The target is a DJ-1/PfpI family protein from Gammaproteobacteria.

Target sequence: MKKVILFLCQGLEEYEASAFTDAIGWTTTYGMEPVELVTVGLRKKVKCAWNFTIEPEYQLDEIDGDSFDAIAIPGGMSRAGFYEDAFDERLVSLIRKFNNQNKIIASVCVGALPVAKSGALCE

Starting antibody Fv, with each chain numbered sequentially: VH: EVQLVESGGGLVQPGGSLRLSCATSGYTFSTGWIHWMRQAPGKGLEWVAGIDPLDNLKSHNQRFMDRFTISVDKSTSTAYMQMNSLRAEDTAVYYCARRVYIESDDNSYNVIVWGQGTLVTVSS VL: DIQMTQSPSSLSASVGDRVTITCRASQDILNFLNWYQQKPGKAPKLLIYYADRLASGVPSRFSGSGSGTDYTLTISSLQPEDFATYYCQQHILIAWTFGQGTKVEIK

A model of the two together, with the target as the first chain:
Amino acid sequence: MKKVILFLCQGLEEYEASAFTDAIGWTTTYGMEPVELVTVGLRKKVKCAWNFTIEPEYQLDEIDGDSFDAIAIPGGMSRAGFYEDAFDERLVSLIRKFNNQNKIIASVCVGALPVAKSGALCE
Amino acid sequence: EVQLVESGGGLVQPGGSLRLSCATSGYTFSTGWIHWMRQAPGKGLEWVAGIDPLDNLKSHNQRFMDRFTISVDKSTSTAYMQMNSLRAEDTAVYYCARRVYIESDDNSYNVIVWGQGTLVTVSS
Amino acid sequence: DIQMTQSPSSLSASVGDRVTITCRASQDILNFLNWYQQKPGKAPKLLIYYADRLASGVPSRFSGSGSGTDYTLTISSLQPEDFATYYCQQHILIAWTFGQGTKVEIK
């Protein structure tokens, strides 16, 4: 079973996160290897762009990234605090580690910004 | 072949200091955390600390406060644990371990490799 | 941190018996659970990873199951070489934690 971090930045757009959850649900349903999403964030409560408040299952600084196969990063809105979380050095460092381990890094829209800062796109 | 070899154990007096080494080979040193565990005679396994050689990020079991500190030397592919202010209850076999990622067609790559352990005895 | 509680702490069994060991986490660990076997004087040996995946070279009589906070190691037909101490371990957090261990003894 593949284990995926769904990274929940402050100010994320709810639709972008649900795109990852729905896509994974359908791959599991149609006989592909099951995938488990684990939600991870920098805040106990994440205020999304459009009225949802969500609680990540785990905090970034406690999670063992070595136990995961992939990281998925939805985009969000700068005025809602997205860039503060997206450019956090701990997130960027985790993405760099995934790149060095040849793991999967997926992003949507401005969720690519921490990926770019990590240096992963230079390869 | 991936190997971890602990060394530096021995007999030490209470209040003394000791530095353990974890020499690694057969795998890229900077890929993944190196963890230290201990096991007192007749007791269970206890996590002590971990270090990620890539960015020198560290995590310590707060039970030991600041008595044990960890480091790495990338040039020798070796992790270290400096143990200070040793007490009798620190007597244990100390292990290092790490996750190894072996990529294959079916992604069977989540192996934990342990060293053989090194004995630390703290007594007068 | 996450506390891991194993049960029983010890058991006596005969060759051929079915043995079941349980492990409870203080919070949902999402199947990030290893099982180890340890014999005296040896390092722990990985048996099961991600709750139910058999490690390479481990006999098929070993199996893992469970989810959420409750996990089980089963030995379907105990063999003489299976008398050992077994540990569960969560690895969802960097700060690994282990169960107290379960010693499996010959009856």

All structures and outcomes described here are model predictions rather than laboratory measurements.

L:I94→K is predicted to make the binder stick to the target more tightly (L: and H: mark the light and heavy chains; target residues have no prefix). In CDR-L3, the isoleucine lies against E62, I63 and D64, with a backbone hydrogen bond to E62. Lysine keeps that bond and adds one to the backbone of D61. Its positive charge probably suits this acidic stretch, although no salt bridge appears. This variant becomes the running best.

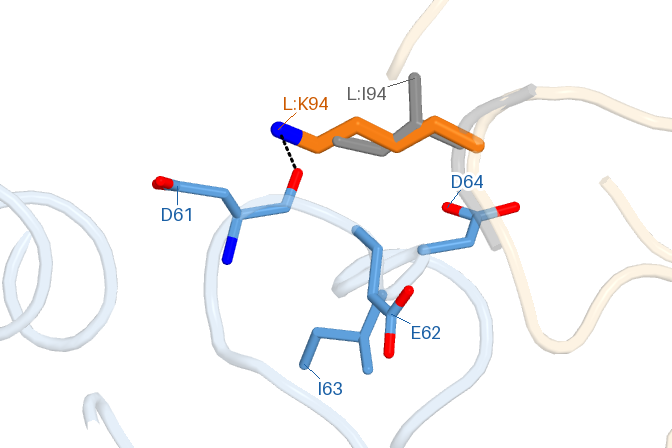
L:I94→K beside D61, E62, I63 and D64, with the old side chain in gray, the new one in orange and target residues in blue. In every panel, a dashed line is a polar contact in that particular model; the description keeps to bonds found in a majority of the models.

On this prediction, L:I92→L would make binding stronger. Both isomers, also in CDR-L3, touch Y58 and form a backbone hydrogen bond with D64, but leucine leans on I63 where isoleucine meets F68. Its shape may fit this hydrophobic patch better. Contacts shift elsewhere too, including the loss of a salt bridge between H:D55 and K97, so the cause is hard to pin down. The edit is carried forward.

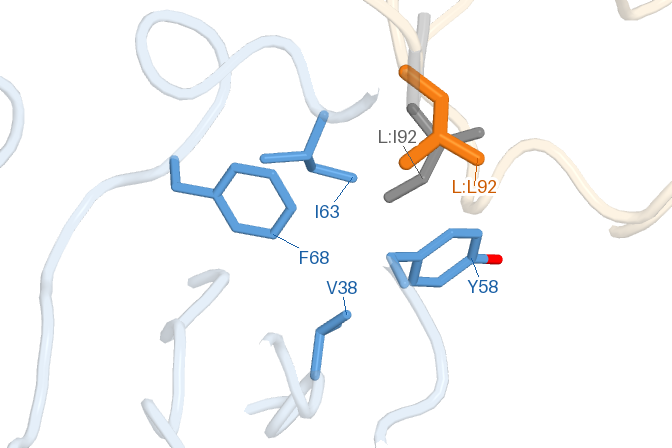
L:I92→L with V38, Y58, I63 and F68.

In the L:K94→Y variant, the modelled interaction is weakened. Tyrosine covers the whole stretch from D61 to D64 and retains the backbone bond to E62, so lost coverage is not the explanation. More likely a neutral ring, like the original isoleucine, complements the acidic surface less well than a positive charge does. Lysine stays.

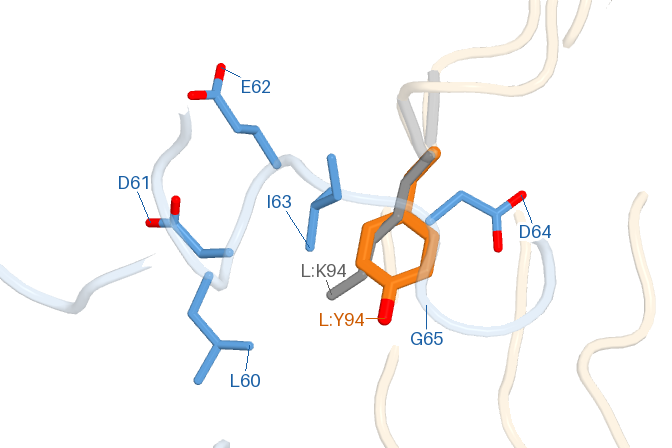
L:K94→Y alongside the target segment from L60 to G65.

Taken on its own, H:S30→R appears to favor predicted binding. This CDR-H1 serine has no lasting contact with the target, whereas arginine reaches Q101 and N102, where a helix gives way to a loop. A long, polar side chain plausibly suits these two amides. H:T31 gives up its packing against Q101 and H:R99 loses a salt bridge to D64, but the edit joins the running best.

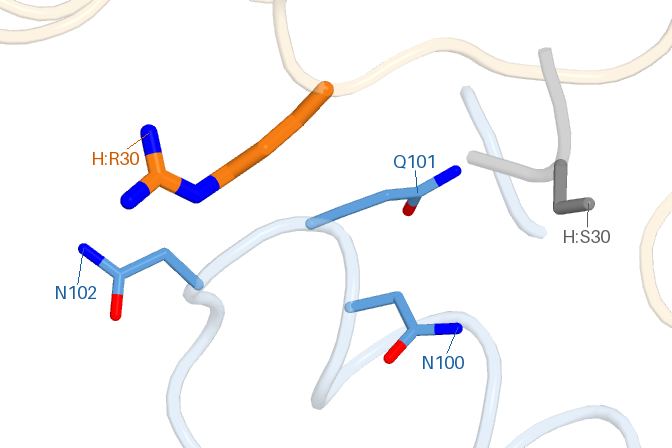
H:S30→R near N100, Q101 and N102, with the old binder laid onto the new pose.

Put simply, H:N107→S is expected to leave the binder sticking about as before. Neither asparagine nor serine engages the target consistently from this CDR-H3 position, so exchanging one small polar group for another probably has little to act on. The running best is unchanged.

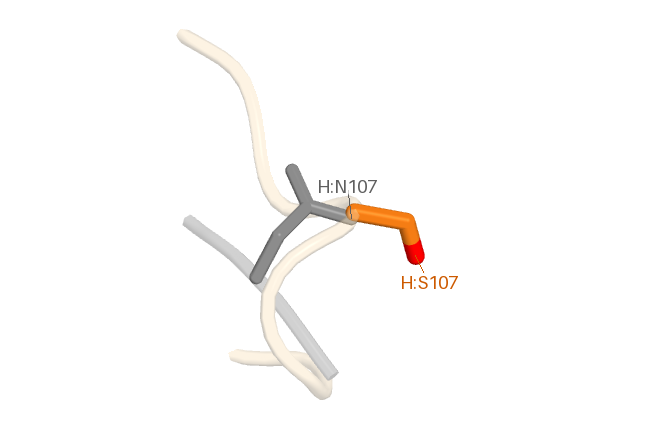
H:N107→S, with the old binder laid onto the new pose and no target residue near enough to draw.

On this prediction, L:A55→Q would make little difference to binding. The CDR-L2 alanine makes no stable contact, and the longer glutamine finds no target partner for its amide. The edit is not kept.

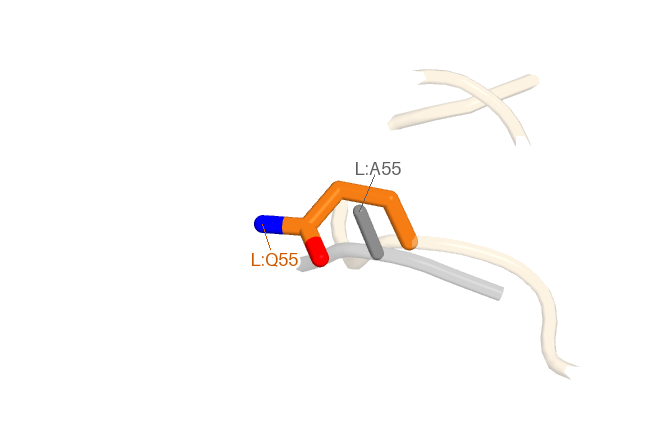
L:A55→Q, with no target residue close enough to show.

In the H:D55→Y variant, the computed interaction is weakened. In the running best, this CDR-H2 aspartate hydrogen-bonds to S93 and forms a salt bridge with R96, both on a target helix. Tyrosine touches both and hydrogen-bonds to R96, but the salt bridge and the bond to S93 are gone, and neighboring H:L54 loses contact with K97. The negative charge seems to matter against this basic helix face, and aspartate stays.

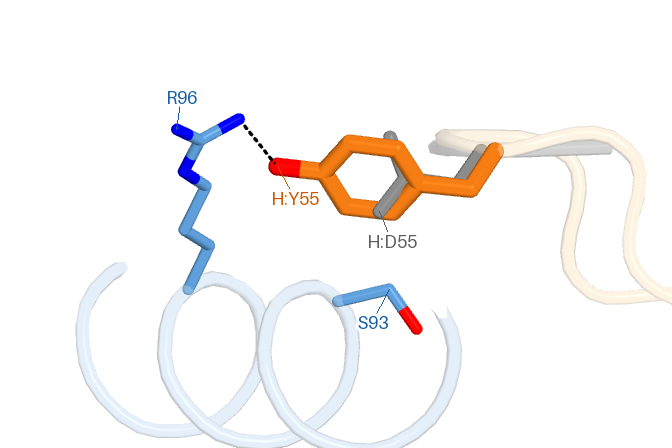
H:D55→Y facing S93 and R96.

Taken on its own, H:R30→T appears to disfavor binding in the model. Threonine makes a backbone hydrogen bond to K97 but gives up arginine's contacts with Q101 and N102. Elsewhere, H:D52 gains a salt bridge to K97 while H:Y101 loses a hydrogen bond to K103. Like the original serine, threonine is probably too short to reach the two amides. Arginine is retained.

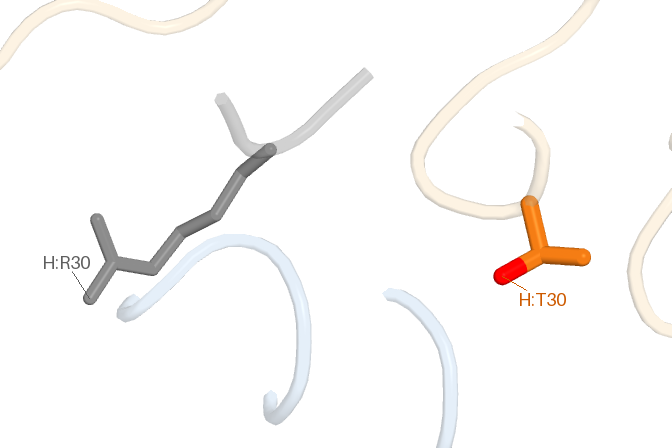
H:R30→T, with the old binder laid onto the new pose and no target residue within drawing range.

L:Y50→L is predicted to leave the binder holding on about as tightly as before. The CDR-L2 tyrosine hydrogen-bonds to the backbone of S67, while leucine has no persistent target contact. That bond apparently contributes little, perhaps because L:F32 and L:H91 also engage S67. The edit is not adopted.

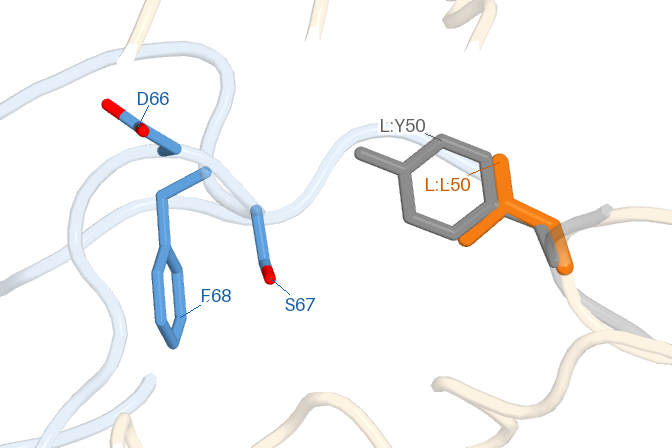
L:Y50→L near D66, S67 and F68.

On this prediction, H:Y101→F would leave binding much the same. Removing the hydroxyl from this CDR-H3 residue costs hydrogen bonds to K103 and the backbone of D66, but the ring still rests against D66, Q101 and K103. The ring may be the useful part, or a regained salt bridge between H:R99 and D64 may offset the loss. The running best keeps tyrosine.

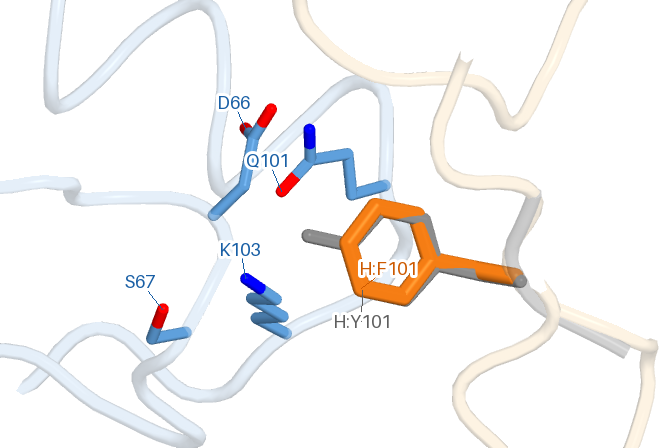
H:Y101→F among D66, S67, Q101 and K103.

In the H:E103→L variant, the predicted interaction is essentially preserved. The glutamate, also in CDR-H3, only grazes N102, and leucine makes no regular contact. The position seems too peripheral for charge or hydrophobicity to count, and the edit is dropped.

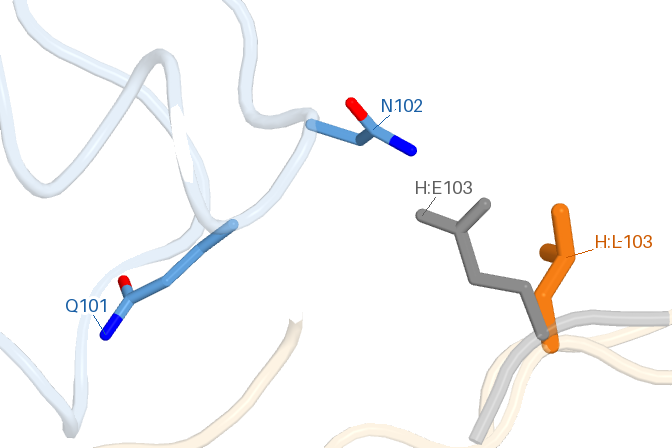
H:E103→L near Q101 and N102.

Taken on its own, L:Y50→D appears roughly neutral for modelled binding. Aspartate, like leucine, loses the hydrogen bond to the S67 backbone and makes no lasting contact in its place, while H:R99 picks up a hydrogen bond to S67. With aromatic, aliphatic and acidic residues faring alike, this position looks permissive. Tyrosine remains.

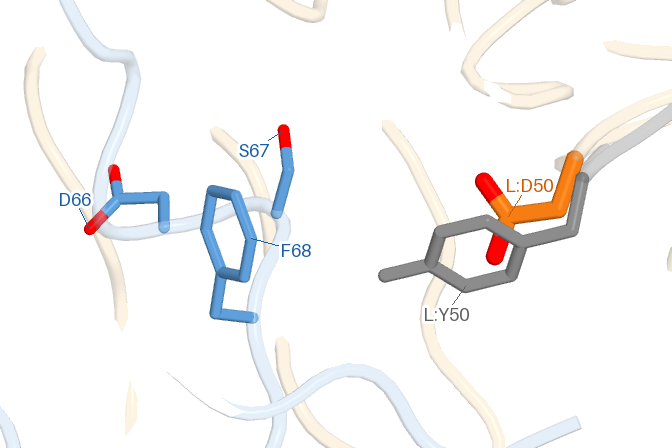
L:Y50→D beside D66, S67 and F68.

Put simply, L:L30→I is expected to leave the binder's grip about the same. This CDR-L1 residue keeps its backbone hydrogen bond to K3, while its side chain moves from V38 to E36 and Y58. The unchanged bond and an apparently even trade in packing may explain the result. The edit is not carried forward.

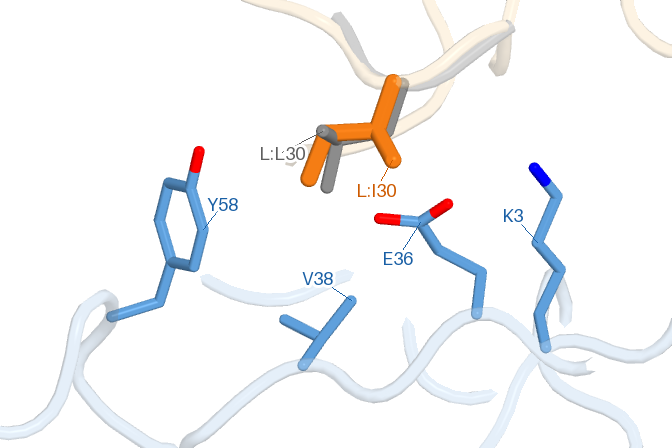
L:L30→I with K3, E36, V38 and Y58.

On this prediction, H:D55→W would make binding weaker. Tryptophan lies against S93 and R96 but supplies neither aspartate's hydrogen bond nor its salt bridge, and H:L54 again loses K97. Both aromatic replacements suggest that ring packing cannot stand in for a small acidic group here, though their bulk may also disturb H:L54. Aspartate is kept.

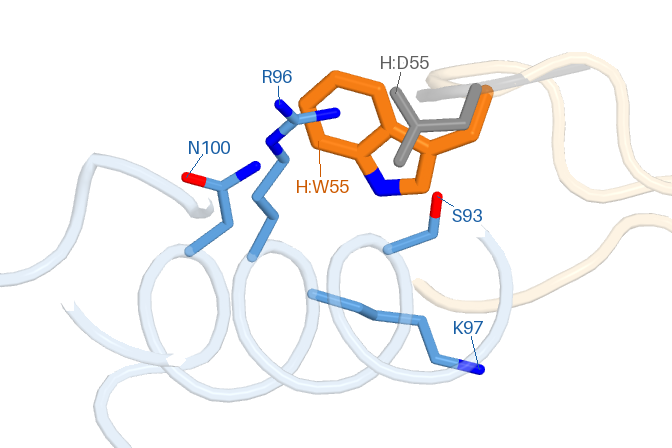
H:D55→W against S93, R96, K97 and N100.

In the H:L54→Q variant, the computed interaction is largely preserved. Glutamine maintains the CDR-H2 leucine's contacts with R96 and K97 and adds hydrogen bonds to N100 and the backbone of S93. H:D52 also gains a salt bridge to K97. These additions bring no clear benefit, possibly because polar groups must give up bonds to water to make them. Leucine stays in the running best.

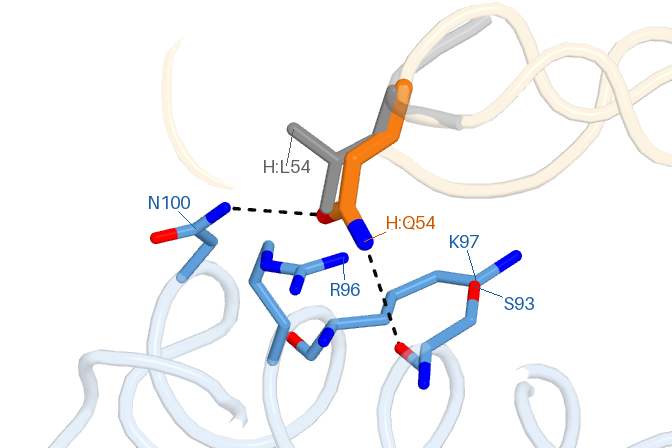
H:L54→Q next to S93, R96, K97 and N100.

Taken on its own, L:L92→S appears to disfavor predicted binding strongly. Serine keeps the backbone hydrogen bond with D64 but loses leucine's packing against Y58 and I63. Nearby, L:L93 loses contact with I63 and L:K94 its packing against D61, and new contacts from L:D28 and L:L30 to Y58 do not compensate. A small polar residue probably leaves the hydrophobic patch uncovered and loosens CDR-L3. The edit is discarded.

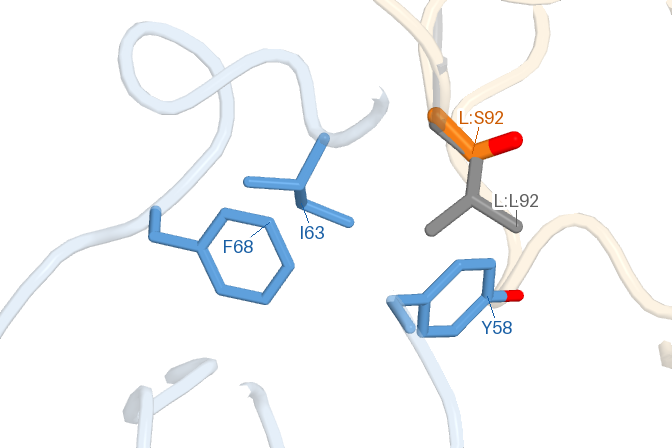
L:L92→S with Y58, I63 and F68.

The best design overall carries L:I94→K/L:I92→L/H:S30→R. It is predicted to bind far better than the starting design, and its interface is modelled with confidence.

Final sequence: VH: EVQLVESGGGLVQPGGSLRLSCATSGYTFRTGWIHWMRQAPGKGLEWVAGIDPLDNLKSHNQRFMDRFTISVDKSTSTAYMQMNSLRAEDTAVYYCARRVYIESDDNSYNVIVWGQGTLVTVSS VL: DIQMTQSPSSLSASVGDRVTITCRASQDILNFLNWYQQKPGKAPKLLIYYADRLASGVPSRFSGSGSGTDYTLTISSLQPEDFATYYCQQHLLKAWTFGQGTKVEIK

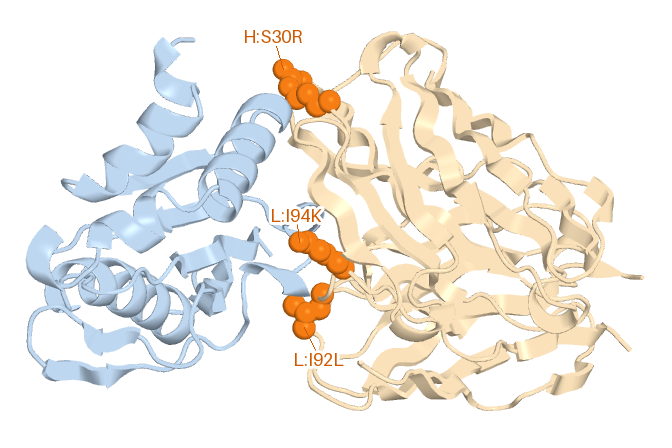
The final complex, with the target in pale blue, the binder in pale orange and side chains that differ from the start as orange spheres.

Against this target, the predictions favor a CDR-L3 that runs along D61 to D64, held by backbone hydrogen bonds. L:92 needs a hydrophobic side chain over Y58 and I63, with leucine the best of those tried, and L:94 does best with a positively charged lysine beside the acidic residues. On the heavy chain, they favor a small acidic residue at H:55 for S93 and R96, and a long side chain such as arginine at H:30 to reach Q101 and N102. H:W33, H:R99, L:F32, L:H91 and L:W96 also engage the target between D64 and F68, but their importance is untested.

The changes to avoid are serine at L:92 above all, then aromatics at H:55, neutral isoleucine or tyrosine at L:94, and short side chains at H:30. The replacements tried at L:30, L:50, H:54 and H:101 barely change predicted binding even when hydrogen bonds come or go, and those at L:55, H:103 and H:107, on or beyond the rim of the interface, offer no clear gain.